Designing a minibinder for bacterial cytochrome c

The target is a bacterial cytochrome c, or possibly one domain of it, from the family of heme proteins known for carrying electrons. The binding site is built mainly from loops and helices, and it mixes acidic side chains with hydrophobic ones.

Target sequence: MDRGVIIYEDFCMNCHLVDGEGVENVIPPLALSDFLMKNREESLKVVKFGQSGKIVVNGKTYNGTMTAMGLTGQEIADVMNYITNSFGNSNAIKFTEQEVLKIEK

The starting minibinder, 89 residues long: QNSPLRYSTLPPKDQELFIKYLRELVPIANELQTRGKTEKEVKELVEKAEKIFDILKEKFGKDKEAAEVIDKMQKVFRFVAKRVLKKFQ

This is the structural model for those sequences.
């Protein structure tokens, strides 16, 4: 049913863990993440292209590398819909493949 | 401050070393999650990660909070690794 859960387990959970909690000072949380929930376009860029360098999540600084996982536009939309509606997050604006495909570096 | 061991009695230098080893796991986890690896490459990643988990347990396993972080990360790593390795069976 939920394609996003399968994608999360395969490509995200190893770092962000079962409940999206991350590891403080090492891996930012997805659970109740101000960055994730307040920065829709930038969050898509992180998943699509990866992230290196400093990022602030819930007032805490993380400085590491998240590699691009090679997900398709649909897979990114599916996992973004999952994580933005899981771990205590709530998002009424569904991500679509078209939105992901339009994202540029 | 920005420490995964906020409630730990470990000295600041040991907390810094703990974070350093946790950060060494990140590129291994990233690589395990990418597509297109051979069974040999996956097994090498698992071996590399397990050596780091061994060091973490040896150096920090007596600290309750550190042990909880180590165990949680190792359980998830092993779950993902088992799924990846099943593709070759």
């Amino acid at each position: 049913m939920d394609r996003g859960v399968i994608i999360y387990e395969d490509f995200c959970m190893n770092c962000h863990l079962v409940d999206g909690e991350g590891v403080e000072n090492v891996i930012p949380p997805l659970a109740l993440s101000d960055f994730l929930m307040k920065n829709r376009e930038e969050s898509l860029k992180v998943v699509k292209f990866g992230q290196s360098g400093k990022i602030v999540v819930n007032g805490k600084t993380y400085n590491g590398t998240m590699t691009a996982m090679g997900l398709t536009g649909q897979e990114i939309a599916d996992v973004m819909n999952y994580i933005t509606n899981s771990f205590g997050n709530s998002n009424a604006i569904k991500f679509t493949e078209q939105e992901v495909l339009k994202i540029e570096k | 401050q920005n420490s995964p061991l906020r409630y730990s009695t470990l000295p600041p230098k040991d907390q810094e070393l703990f974070i350093k080893y946790l950060r060494e796991l990140v590129p291994i986890a990233n690589e395990l999650q990418t597509r297109g690896k051979t069974e040999k490459e996956v097994k090498e990643l698992v071996e590399k990660a397990e050596k780091i988990f061994d060091i973490l347990k040896e150096k920090f396993g007596k600290d309750k909070e550190a042990a909880e972080v180590i165990d949680k990360m190792q359980k998830v790593f092993r779950f993902v690794a088992k799924r990846v390795l099943k593709k070759f069976q």

All structures and binding effects here are computed rather than measured, so they may be mistaken. Each round mutates the current lead, meaning the best design so far, and is compared with it.

1. In this binder, Val26→Trp is predicted to leave binding about the same. Position 26, in binder helix 1, rests against target Ile27 with either side chain. The binder's N-terminal loop gains some contacts while others are lost, so the larger ring seems to be accommodated without net benefit. The starting design stays the lead.

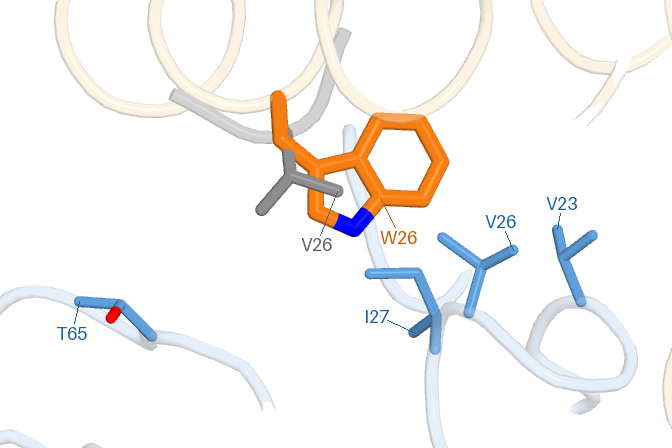
Val26→Trp with target Val23, Val26, Ile27 and Thr65, showing the old side chain in gray, the new one in orange and target residues in blue. Throughout, dashed lines are the polar contacts of just the one model drawn; the text goes by what most predictions agree on, which may be fewer bonds.

2. Ala29→Thr/Arg83→Val appears to impair modelled binding to the target. In helix 1, threonine lies against target Asn14 as alanine does. In helix 3, Arg83 forms salt bridges with target Glu9 and Asp10, whereas valine only grazes Asp10. Losing these charge pairs is the likely cost, although this round cannot separate the two mutations. Neither is kept.

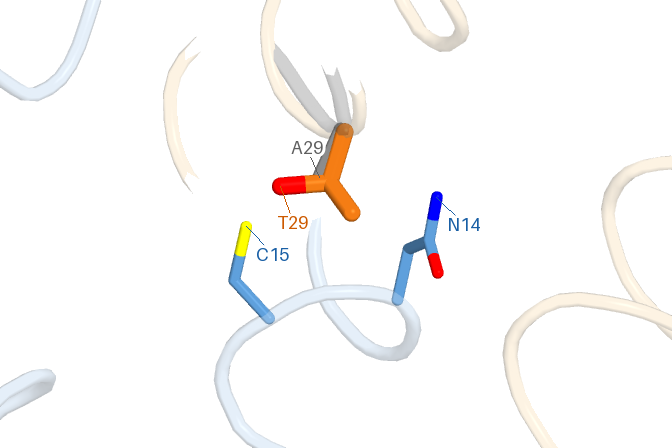
Ala29→Thr beside target Asn14 and Cys15.

3. With Ser3→Arg/Arg83→Pro, the binder ranks below the current lead in predicted binding. Ser3, in the N-terminal loop, brushes target Asn25, and its replacement finds no lasting partner. Proline gives up the salt bridges to target Glu9 and Asp10 and, lacking a backbone NH, may also strain helix 3. The pair is dropped.

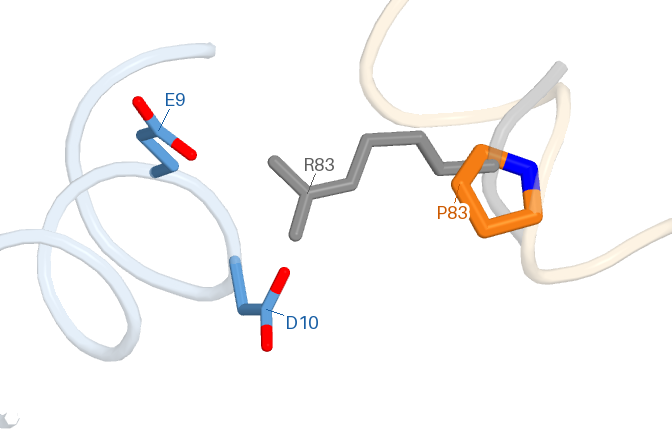
Arg83→Pro with target Glu9 and Asp10.

4. The Gln33→Arg/Val69→Tyr variant is expected to bind the target about as well as the lead. Gln33, in helix 1, contacts target Phe11 and Asn14 and hydrogen-bonds to the Phe11 backbone. Arginine lies against target Phe11 and Met69 and bonds to the Thr67 backbone instead. In helix 3, Tyr69 firms up a marginal contact with target Val23 and bonds to the Glu24 backbone. Packing lost elsewhere may offset these gains, and the lead is unchanged.

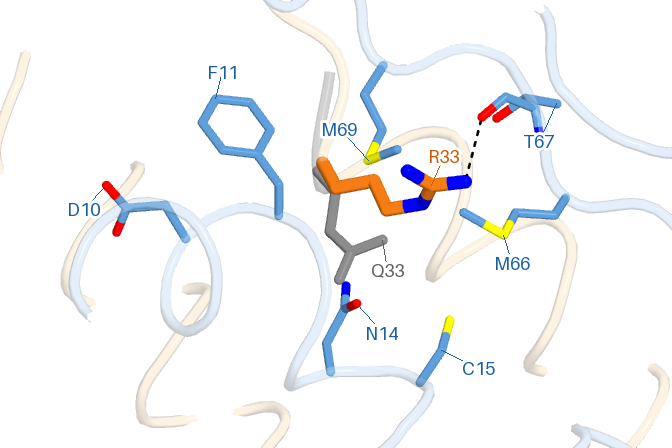
Gln33→Arg among target residues including Phe11, Asn14, Thr67 and Met69.

5. The binder bearing Ser3→Ala is predicted to engage the target about as tightly as the current lead does. Serine only skims target Asn25 and alanine makes no steady contact, so little changes at the interface. The mutation is not adopted in this round.

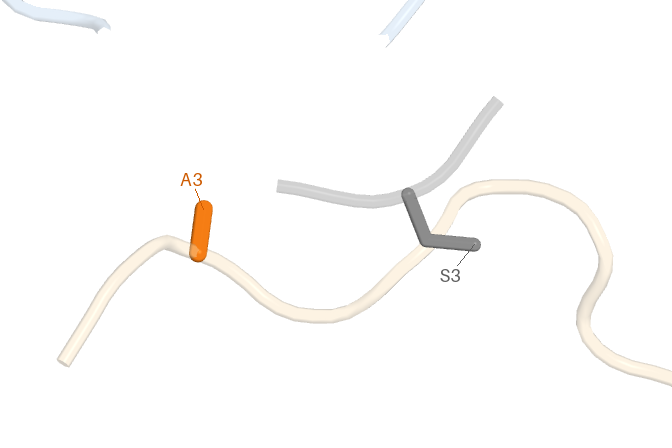
Ser3→Ala, with the old binder laid onto the new pose and no target residue near enough to draw.

6. In this binder, Asn30→Gln boosts predicted binding. Asn30, in helix 1, hydrogen-bonds to the backbone of target Thr65 and leans on Thr67. Glutamine keeps that bond, adds bonds to the backbone and side chain of target Thr67, and reaches Met69. Its extra methylene probably brings the amide within range of more of this loop. Nearby, binder Ala29 and Gln33 gain hydrogen bonds to target Asn14 and the Glu9 backbone, respectively. This variant becomes the lead.

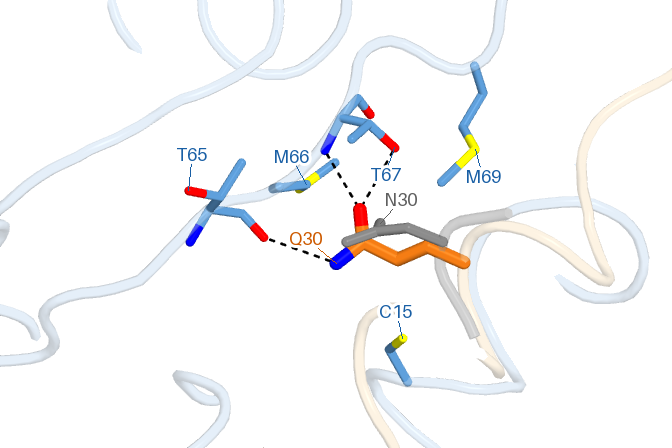
Asn30→Gln with target Cys15, Thr65, Met66, Thr67 and Met69.

7. Ala29→Gln/Gln30→Val appears to impair computed binding severely. The variant cannot be placed reliably on the target, so its contacts are unknown. Valine cannot supply the side-chain hydrogen bonds that Gln30 makes to target Thr65 and Thr67, and glutamine may crowd the spot where Ala29 meets target Asn14. Either could contribute, and both are discarded.

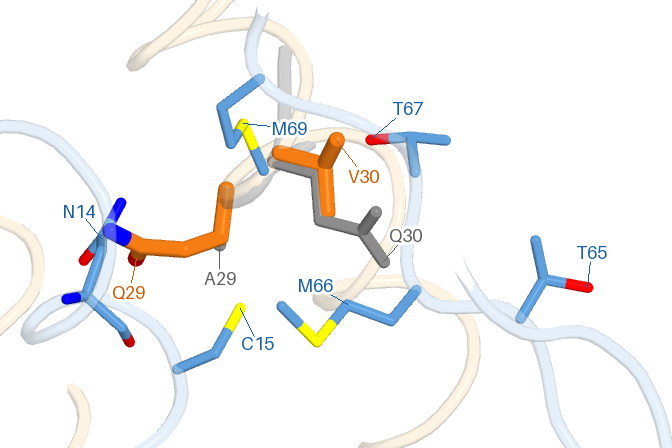
Ala29→Gln/Gln30→Val laid onto the earlier design's pose, with target residues including Asn14, Thr65, Thr67 and Met69.

8. With Arg83→Tyr, the design is expected to rank below the current lead as a binder. Tyrosine makes only glancing contact with target Asp10, the salt bridges to Glu9 and Asp10 vanish, and binder Gln30 loses its packing against target Met69. This single mutation isolates position 83 and, in line with the valine and proline variants, suggests that the acidic patch favors a positive charge. Arg83 stays.

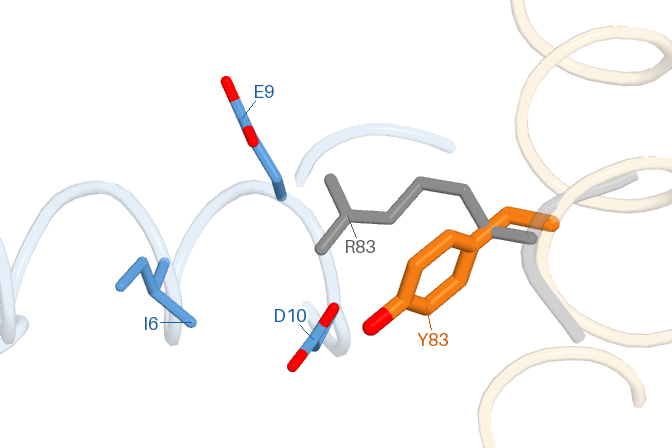
Arg83→Tyr near target Ile6, Glu9 and Asp10.

9. For the Arg23→Gln variant, the prediction is that it binds about the same. This helix 1 residue loses its hydrogen bond to the backbone of target Asn25 but still lies against target Val26. That bond seems to add little, as is common when water can take its place. The lead keeps Arg23.

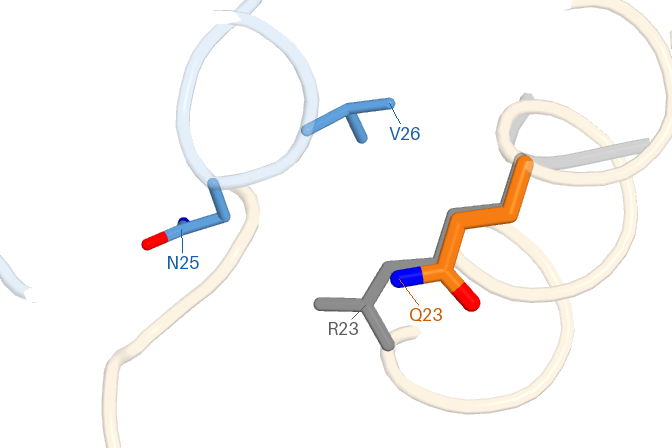
Arg23→Gln beside target Asn25 and Val26.

10. The binder bearing Ser3→Ala, now alongside Gln30, is modelled to engage the target more tightly than the current lead does. The residue's own contacts do not explain this: serine just brushes target Lys60, and alanine target Glu21. However, binder Pro4 settles onto target Val23 and Pro29, and binder Leu5 takes over from Lys72 against target Leu17. A shift of the loop may be responsible, and the contrast with round 5 suggests that the effect depends on the surrounding design. Ala3 is carried forward.

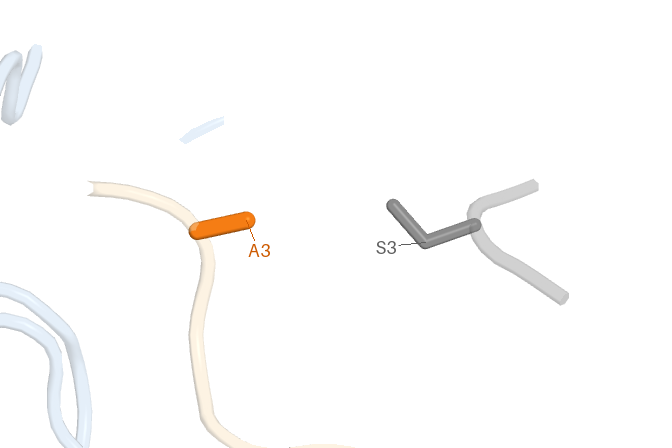
Ser3→Ala, with the old binder superimposed on the new pose and no target residue within drawing range.

11. In this binder, Ala3→Gln does not appreciably alter predicted binding. Both residues only graze target Glu21. Since the larger, polar glutamine does as well, small size alone is unlikely to explain the previous gain. The lead retains alanine.

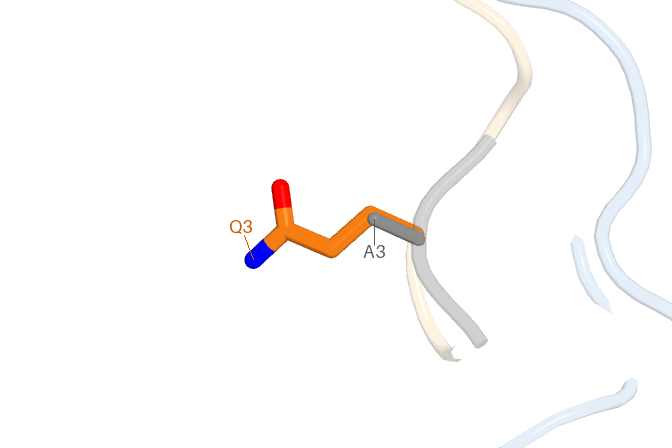
Ala3→Gln, with no target residue close enough to show.

12. Arg6→Lys/Lys72→Arg appears to weaken modelled binding. In the N-terminal loop, Lys6 packs against target Glu24, which Arg6 hardly reaches in the lead. In helix 3, Arg72 turns a faint contact with target Glu21 into a salt bridge and also meets target Leu17. These contacts look favorable and do not account for the decline, a reminder that added contacts need not improve a design. Neither mutation is kept.

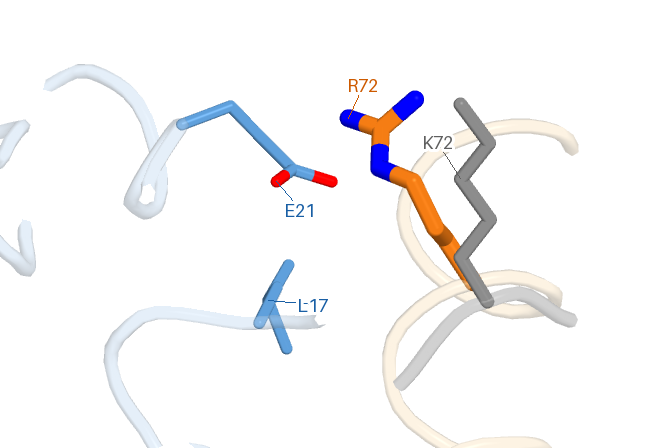
Lys72→Arg with target Leu17 and Glu21.

13. With Val76→Thr, the binder falls below the current lead in predicted affinity. Val76, in helix 3, nestles against target Met13, Asn14 and Leu17, and threonine loses the Asn14 contact. The two side chains have nearly the same shape, so the likely cost is putting a hydroxyl where a methyl suits largely hydrophobic neighbors. Val76 stays.

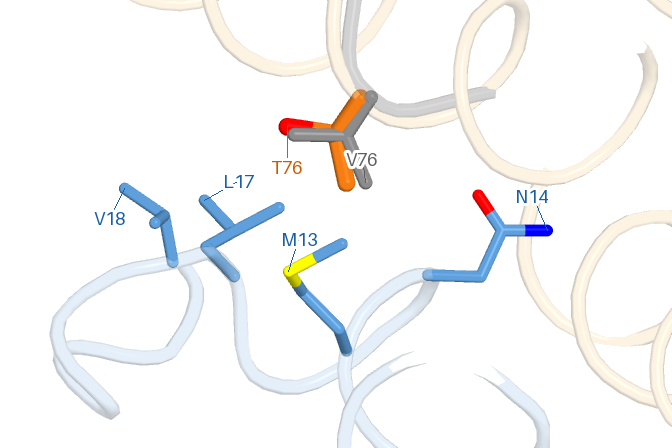
Val76→Thr among target Met13, Asn14, Leu17 and Val18.

14. The Gln1→Asn/Gln33→Val variant is computed to bind about as well as the lead. Position 1 has no stable contact with either residue. Gln33 bonds to the backbone of target Glu9 and Asp10 and touches Asp10, Phe11 and Asn14, while valine keeps only Phe11. Binder Gln30 gains target Met66 and binder Lys72 regains target Leu17, but binder Pro4 loses its packing. The hydrogen bonds from position 33 therefore seem dispensable or compensated. The lead is unchanged.

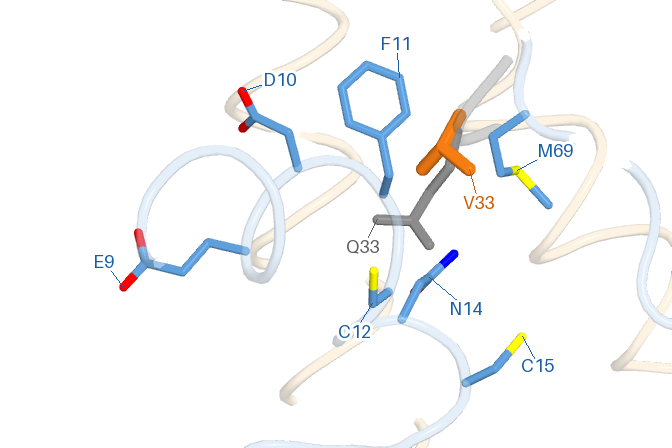
Gln33→Val with target residues including Glu9, Asp10, Phe11 and Asn14.

15. The binder bearing Arg6→Thr/Gln33→Val is predicted to engage the target more tightly than the current lead does. Thr6 sits against target Glu24, which arginine only skims, and Val33 again gives up hydrogen bonds while staying on target Phe11. Binder Gln30 adds packing with target Met66 and Thr67, although binder Pro4 and Ala29 lose some. Comparison with round 14 hints that Thr6 matters, but neither mutation is tested alone. Both enter the lead.

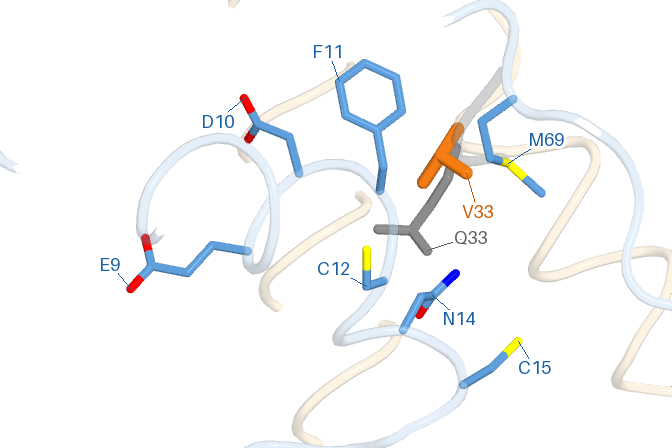
Gln33→Val near target Glu9, Asp10, Phe11, Asn14 and Met69.

16. In this binder, Arg35→Glu/Val76→Met sharply reduces predicted binding, and no dependable bound arrangement emerges. In the lead, loop residue Arg35 lies on target Phe11, bonds to the Gly70 backbone and forms a salt bridge with Glu75. Glutamate would probably repel that acid, while methionine may be too long for the space by target Met13, Asn14 and Leu17. Their effects cannot be separated, and both are rejected.

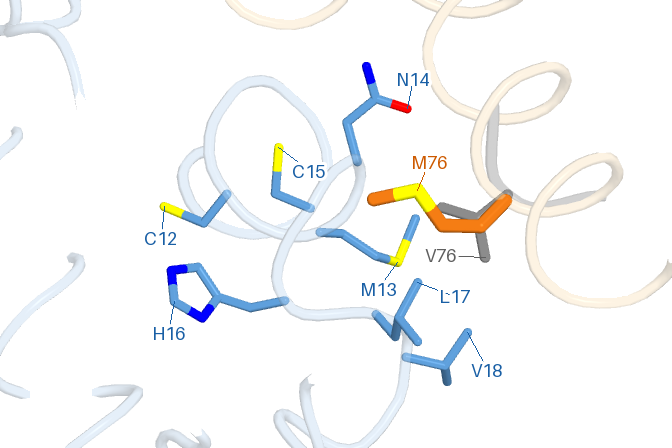
Val76→Met laid onto the earlier design's pose, with target residues including Met13, Asn14 and Leu17.

The best design overall comes from round 15. It carries Ser3→Ala/Arg6→Thr/Asn30→Gln/Gln33→Val, ranks far above the start in predicted binding, and has a confidently modelled interface.

Final sequence: QNAPLTYSTLPPKDQELFIKYLRELVPIAQELVTRGKTEKEVKELVEKAEKIFDILKEKFGKDKEAAEVIDKMQKVFRFVAKRVLKKFQ

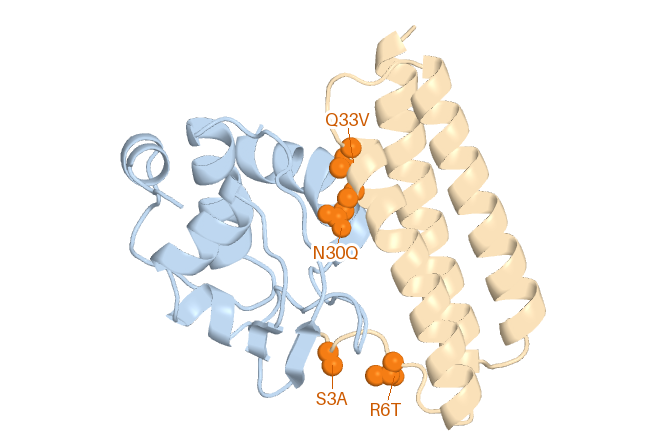
The final complex, with the target in pale blue, the binder in pale orange and the side chains that differ from the start as orange spheres.

What does this target want from a binder? The predictions most clearly favor glutamine at binder position 30, long enough to hydrogen-bond with target Thr65 and Thr67; a compact hydrophobic valine at 76, against target Met13 and Leu17; and arginine at 83, paired with target Glu9 and Asp10. They also favor an N-terminal loop lying along the target, with alanine or glutamine at binder position 3, and the combination of Thr6 and Val33, which meet target Glu24 and Phe11. Binder Ala29 and Arg35 look worth keeping, though that evidence comes from paired mutations. Glutamine at binder position 23 and tryptophan at 26 are tolerated without gain.

The predictions disfavor removing the binder's charge at 83, placing a polar threonine at 76, and swapping basic residues as in Arg6→Lys/Lys72→Arg. They disfavor most strongly a larger residue at 29 combined with loss of the amide at 30, and an acid at 35 combined with a longer side chain at 76.